The target is the BRCT domain of the Pescadillo homolog from Drosophila pseudoobscura pseudoobscura: RLRTLFKGLKFFINREVPREPLVILIRSFGGKVSWDASVFPGATFAENDETITHQIVDRPSLSTQYISRDYIQPQWLFDCVNQRQLLPTNDYFL

The starting design is a minibinder of 86 residues: SIFAEVRNEFKIIERVVEANEGSFDDPEFIEGLGKLARKAKRTVKKAIKAAKDLEDPRVRRRTLRHLYIFKNILDALLFVLDDLAN

Predicted starting complex, target first:
Amino acid sequence: RLRTLFKGLKFFINREVPREPLVILIRSFGGKVSWDASVFPGATFAENDETITHQIVDRPSLSTQYISRDYIQPQWLFDCVNQRQLLPTNDYFL
Amino acid sequence: SIFAEVRNEFKIIERVVEANEGSFDDPEFIEGLGKLARKAKRTVKKAIKAAKDLEDPRVRRRTLRHLYIFKNILDALLFVLDDLAN
């Protein structure tokens, strides 16, 4: 179902990515989402939470990456909603 | 500034979505969210025009990239809201 499209998924938004629009989209379709607490209030989990399934990125990072999550561009979210299904993440890596 | 206006309108939408827990079964919520999204889309279009006049090419490219992310999200949201209204 579209309203539960992201149910069970936990997203972490990198600081270079605009937070507000992605939070709206993710929560509207059942996903959980957070960001760095130092950037904006209301964060509910930190980057080191190993239950994060997806991390939304807009540029390459030099920091250690967690193997338990996919690092994907925002376009993946849009395309999933428009196609009403979860798409493979392969084409959305940086 | 027009860019601050975009962010403020998105904050309002975020607050509305959070307060209603995505109550997509409620026709009044769907209608209200649609009005907010259409207003924000108009503001984003104005912001895109303004961003094209930014002098610093790095700032201009980054700003435009973010504004198109905003626009794409509003388009996706409106697409879904139109579907739910039927």

The site on the target has a nonpolar middle, formed by Pro18, Pro21, Leu22, Val23, Ile24, Leu25 and Phe78, which extends toward Phe29 and Leu2. Around it lies a charged rim of Arg3, Arg19, Glu20, Arg27, Asp58 and Arg84. The binder meets this surface with its first and third helices and the loop that follows the first. All structures and outcomes here are computed, so a gain or a loss reflects how a predicted interface scores, not a measured affinity.

## Round 1: position 72

Changing asparagine 72 to tyrosine, in the binder's third helix, leaves the design about level with the start. Asn72 rests against the target's Phe78, and so does the tyrosine. Two aromatic rings can pair favorably, but here the larger side chain brings no evident benefit, and asparagine stays.

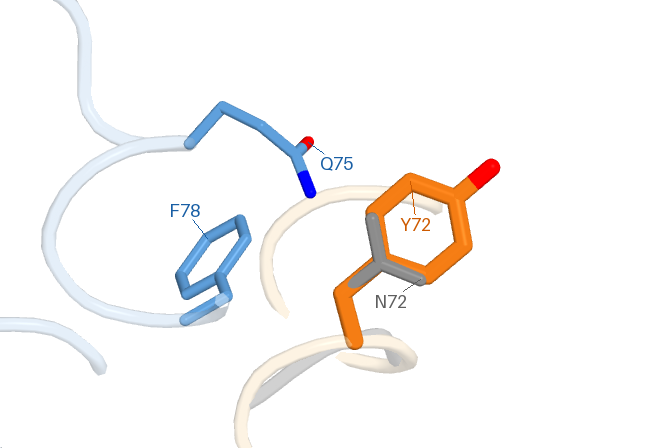
Asparagine 72 (gray) to tyrosine (orange), with target Gln75 and Phe78 (blue). Dashes in these pictures mark polar contacts in a single prediction; the discussion ignores those that don't recur across predictions.

## Round 2: position 83

Aspartate 83 to glycine, near the end of the third helix, is a predicted loss. Asp83 lies against the target's Arg84 and forms a salt bridge with it, whereas the glycine variant cannot be placed on the target with confidence. Glycine removes the charge and tends to loosen helices, and either effect could contribute.

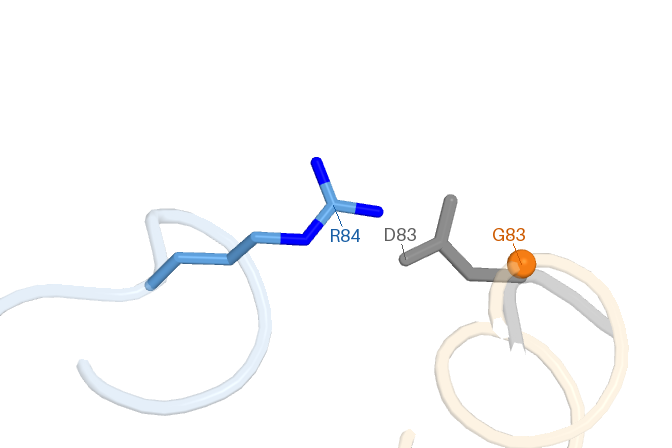
Aspartate 83 to glycine, beside target Arg84.

## Round 3: position 10

With phenylalanine 10 changed to glutamine, the design scores below the start. From the first helix, the Phe10 ring covers the target's Glu20 and Pro21, but the variant yields no reliable model of the complex. A flexible, polar amide is probably a poor substitute for a flat aromatic face against proline.

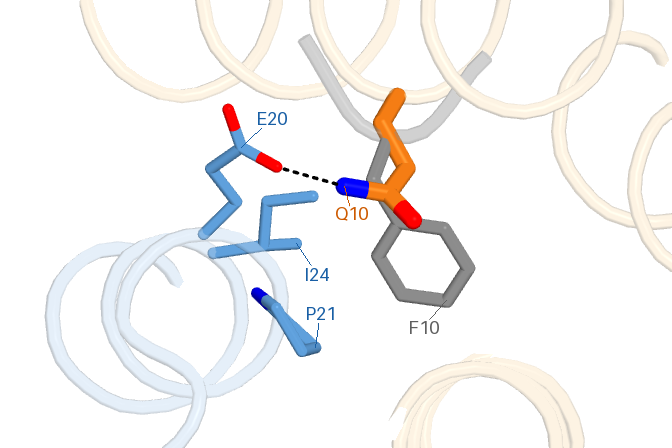
Phenylalanine 10 to glutamine, with target Glu20, Pro21 and Ile24.

## Round 4: position 69

Isoleucine 69 to valine brings a predicted loss. Ile69 reaches from the third helix to the target's Pro18 and Phe78, and with valine the binder's placement becomes uncertain. Both residues are nonpolar and branched, which suggests that the reach of one extra carbon matters here.

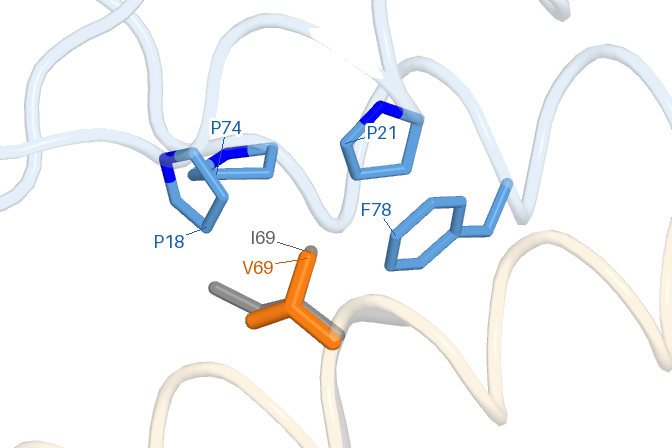
Isoleucine 69 to valine, among target Pro18, Pro21, Pro74 and Phe78.

## Round 5: position 25

The change of aspartate 25 to tyrosine, in the loop after the first helix, scores below the start. Asp25 forms a salt bridge with the target's Arg3, which a neutral tyrosine cannot reproduce. That is a plausible cause, although the new model is too uncertain to show where the ring goes.

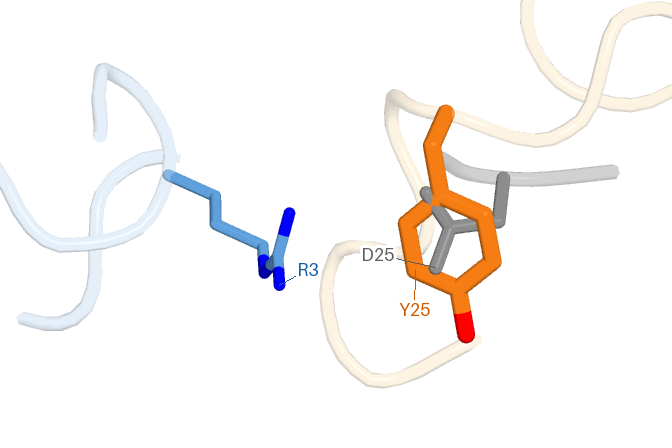
Aspartate 25 to tyrosine, beside target Arg3.

## Round 6: position 83

A predicted loss follows from changing aspartate 83 to glutamine. No dependable arrangement emerges to replace the one in which Asp83 pairs with the target's Arg84. Glutamine suits a helix and can form hydrogen bonds, yet it loses as glycine does, so the missing negative charge is the simplest explanation for both.

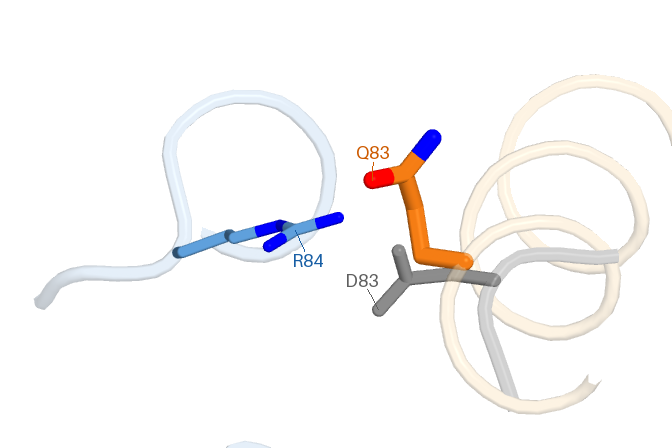
Aspartate 83 to glutamine, beside target Arg84.

## Round 7: position 14

Glutamate 14 to valine, in the first helix, scores below the start. Glu14 forms salt bridges with the target's Arg19 and Arg27 while lying across its Val23 and Ile24. The valine variant has no trustworthy placement, perhaps because a short, uncharged side chain can neither pair with the arginines nor cover the same surface.

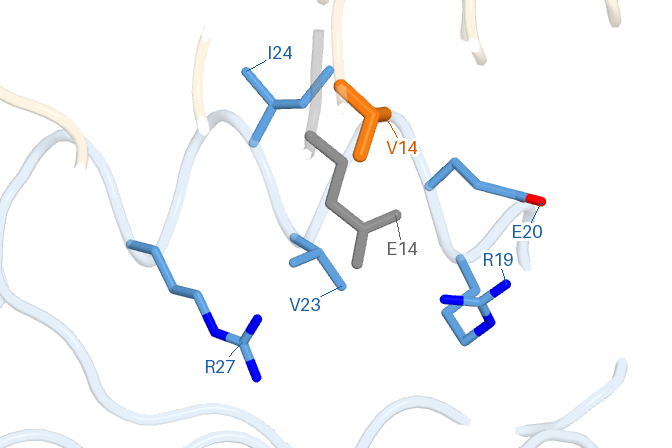
Glutamate 14 to valine, with target Arg19, Glu20, Val23, Ile24 and Arg27.

## Round 8: position 18

Changing glutamate 18 to asparagine makes little predicted difference. Glu18, in the first helix, has a salt bridge with the target's Arg27, which asparagine only grazes. This bridge appears dispensable, possibly because the binder's Glu14 also pairs with that arginine in the starting design. The change is not kept.

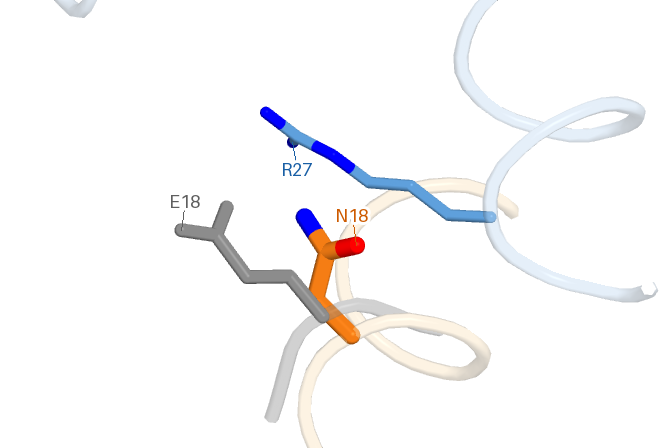
Glutamate 18 to asparagine, beside target Arg27.

## Round 9: position 14

Glutamate 14 to aspartate is a predicted loss, and the start remains the best design so far. The charge is preserved, yet the complex is no longer modelled with confidence. Aspartate is one carbon shorter, so glutamate's length may be what lets it cross the target's Val23 and Ile24 and still reach the arginines.

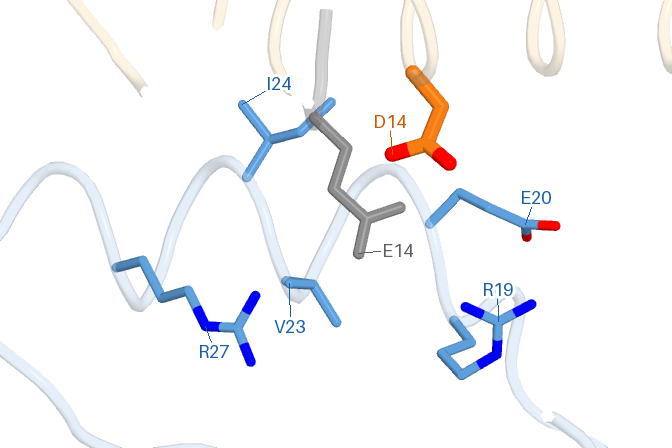
Glutamate 14 to aspartate, with target Arg19, Glu20, Val23, Ile24 and Arg27.

## Round 10: position 73

Isoleucine 73 to valine brings a large predicted gain and gives the best design so far. Ile73 points from the third helix into the middle of the site, against the target's Pro21, Leu22, Leu25 and Phe78. Valine keeps all of these except Leu22. The contacts alone do not explain the gain, but a slightly smaller side chain may let the helix settle more comfortably.

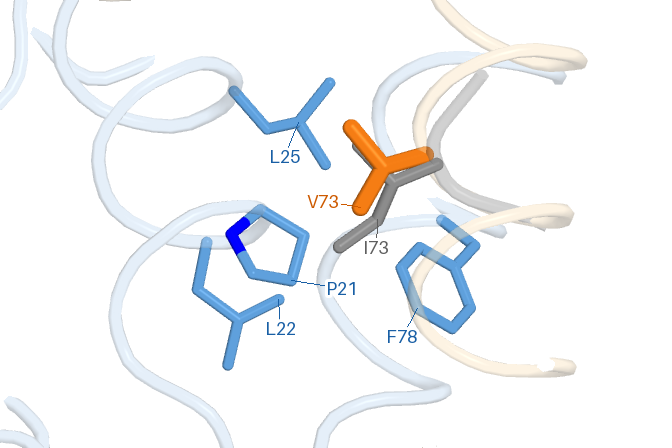
Isoleucine 73 to valine, among target Pro21, Leu22, Leu25 and Phe78.

## Round 11: position 14

On the design carrying Val73, glutamate 14 to phenylalanine scores far below the best design so far. Here Glu14 pairs with the target's Arg19 and touches its Ile24. The ring lies on target Val23 and Ile24 but gives up that salt bridge, and another, between binder Arg7 and target Glu20, also disappears. A bulky, rigid group may disturb the seating of the first helix.

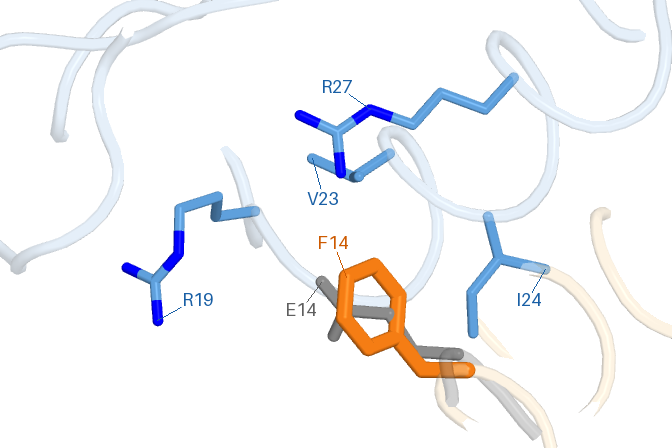
Glutamate 14 to phenylalanine, with target Arg19, Val23, Ile24 and Arg27.

## Round 12: position 70

Changing phenylalanine 70 to glycine, in the third helix, produces a large predicted gain and is carried forward with Val73. Phe70 sits on the target's Pro18 and Pro21, while glycine scarcely reaches Pro21. New contacts appear along the first helix, where binder Lys11 meets target Glu20 and binder Val17 meets target Arg27. The binder's Glu14 also comes near the like charge of Glu20, normally a cost. The ring may have been propping the surfaces apart, since a residue can make contacts of its own while preventing others.

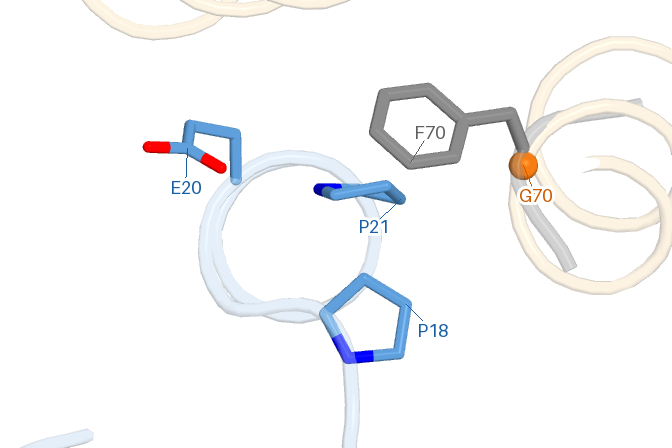
Phenylalanine 70 to glycine, with target Pro18, Glu20 and Pro21.

## Round 13: position 79

Phenylalanine 79 to isoleucine scores below the best design so far. Late in the third helix, Phe79 leans on the target's Asn82, whereas isoleucine makes only glancing contact with Asn82 and Arg84. Nonpolar character alone seems insufficient at this edge without the reach and breadth of the ring.

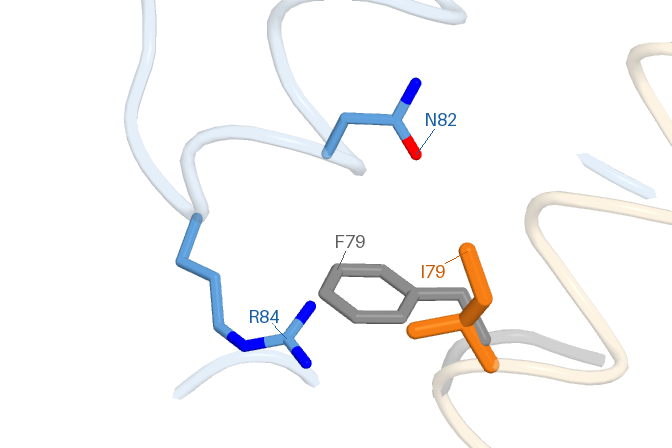
Phenylalanine 79 to isoleucine, near target Asn82 and Arg84.

## Round 14: position 69

A large predicted loss comes with isoleucine 69 to glutamate. Ile69 lies against the target's Pro18 and Phe78, and the variant has no reliably modelled interface. Glutamate would probably have to shed water to enter these nonpolar surroundings, and the target's nearby Asp58 could repel it.

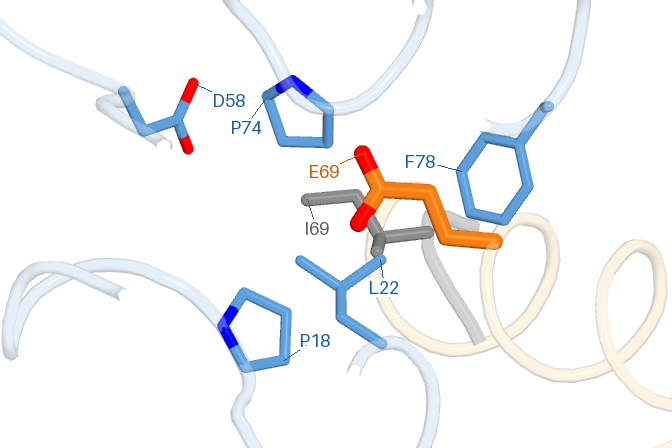
Isoleucine 69 to glutamate, with target Pro18, Leu22, Asp58, Pro74 and Phe78.

## Round 15: position 80

Valine 80 to leucine scores above the best design so far and is kept alongside Gly70 and Val73. From the third helix, Val80 touches the target's Leu2 and Phe29. Leucine retains both and extends to Arg3 and Ser28, and this fuller coverage plausibly contributes to the gain.

The rest of the interface adjusts too. Binder Glu21 gains a backbone hydrogen bond to target Arg3, binder Val73 reaches target Ile24, and binder Ile69 trades target Phe78 for Leu22. The binder's Val17 and Phe79 lose touch with the target's Ser28 and Asn82, respectively.

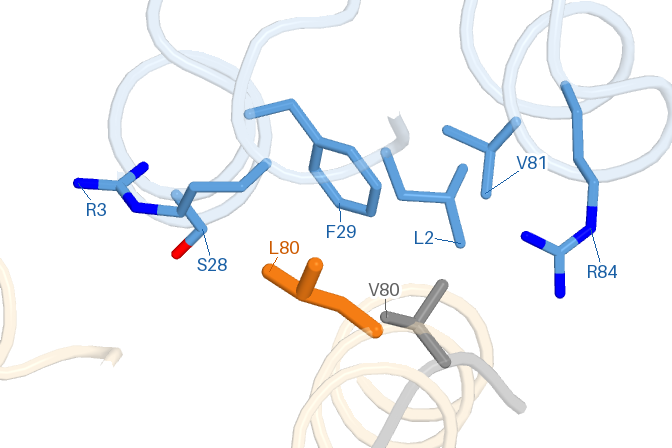
Valine 80 to leucine, with target Leu2, Arg3, Ser28, Phe29, Val81 and Arg84.

## Round 16: position 14

Glutamate 14 to leucine scores about level with the best design so far and is not adopted. Glu14 now has a salt bridge with the target's Arg19 but also sits near its negatively charged Glu20. Leucine keeps the contacts with target Val23 and Ile24 and rests against Glu20, while binder Val17 loses target Arg27. Relief from repulsion may offset the lost bridge. Leucine is also closer to glutamate in size and reach than the other replacements, though those were tested on earlier designs.

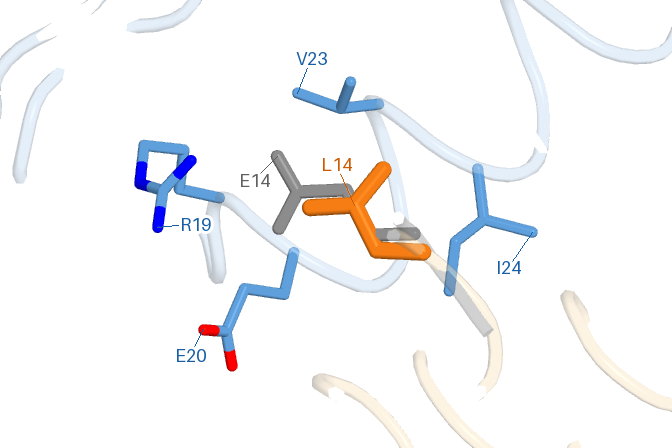
Glutamate 14 to leucine, with target Arg19, Glu20, Val23 and Ile24.

## Round 17: position 13

Changing isoleucine 13 to valine, in the first helix, gives neither a clear predicted gain nor a loss, so isoleucine stays. Both side chains touch the target's Ile24, which suggests that the extra carbon matters little. Added packing of binder Glu14 against target Glu20, and of binder Glu18 against target Arg27, brings no evident advantage.

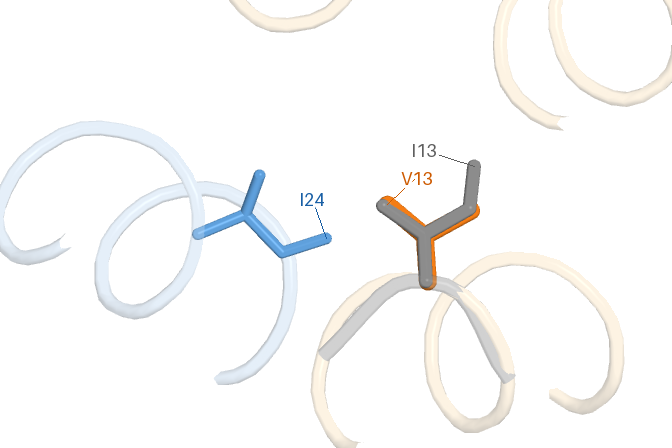
Isoleucine 13 to valine, beside target Ile24.

## Round 18: position 73

With valine 73 changed to tryptophan, the variant scores far below the best design so far. Val73 nestles among the target's Pro21, Ile24, Leu25 and Phe78, whereas tryptophan leaves the complex without a confident model. Together with the advantage of valine over isoleucine, this points to a space with little room for bulk.

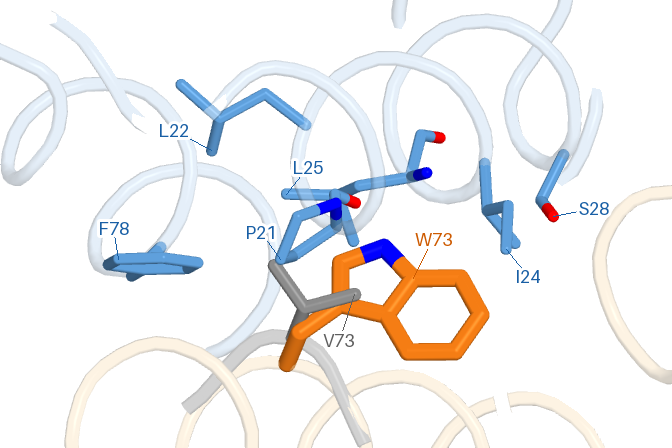
Valine 73 to tryptophan, among target Pro21, Leu22, Ile24, Leu25, Ser28 and Phe78.

## The resulting design

The best design overall comes from round 15 and scores far above the start, with a confidently predicted interface. It combines isoleucine 73 to valine, phenylalanine 70 to glycine and valine 80 to leucine.

Its sequence is: SIFAEVRNEFKIIERVVEANEGSFDDPEFIEGLGKLARKAKRTVKKAIKAAKDLEDPRVRRRTLRHLYIGKNVLDALLFLLDDLAN

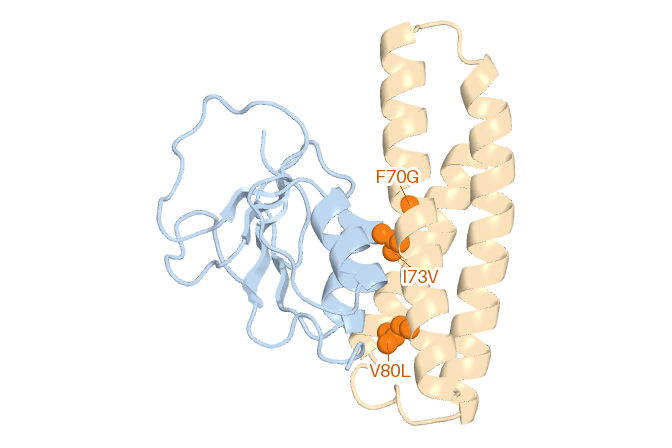
The whole final complex, with the target pale blue, the binder pale orange and the changed positions 70, 73 and 80 as orange spheres.

## What the target wants from a binder

The predictions favor a third helix whose nonpolar side chains are closely matched to the space available. Over the target's Pro18, Pro21 and Leu25, that means isoleucine at binder position 69, glycine in preference to phenylalanine at 70, and a compact valine at 73. Toward the target's Leu2, Phe29 and Arg84, longer side chains score better, with phenylalanine at 79 and leucine at 80. On the first helix, an aromatic ring at 10 is favored against target Pro21.

At the rim, the predictions favor aspartate at binder position 83, facing target Arg84, and at least in the starting design aspartate at 25, facing target Arg3. Position 14 suits glutamate, with leucine comparable in the final design, while 13, 18 and 72 each tolerate the one replacement tried. The things to avoid are bulk at 70 or 73, a shorter or acidic side chain at 69, a short side chain or a large ring at 14, and loss of the negative charge at 83.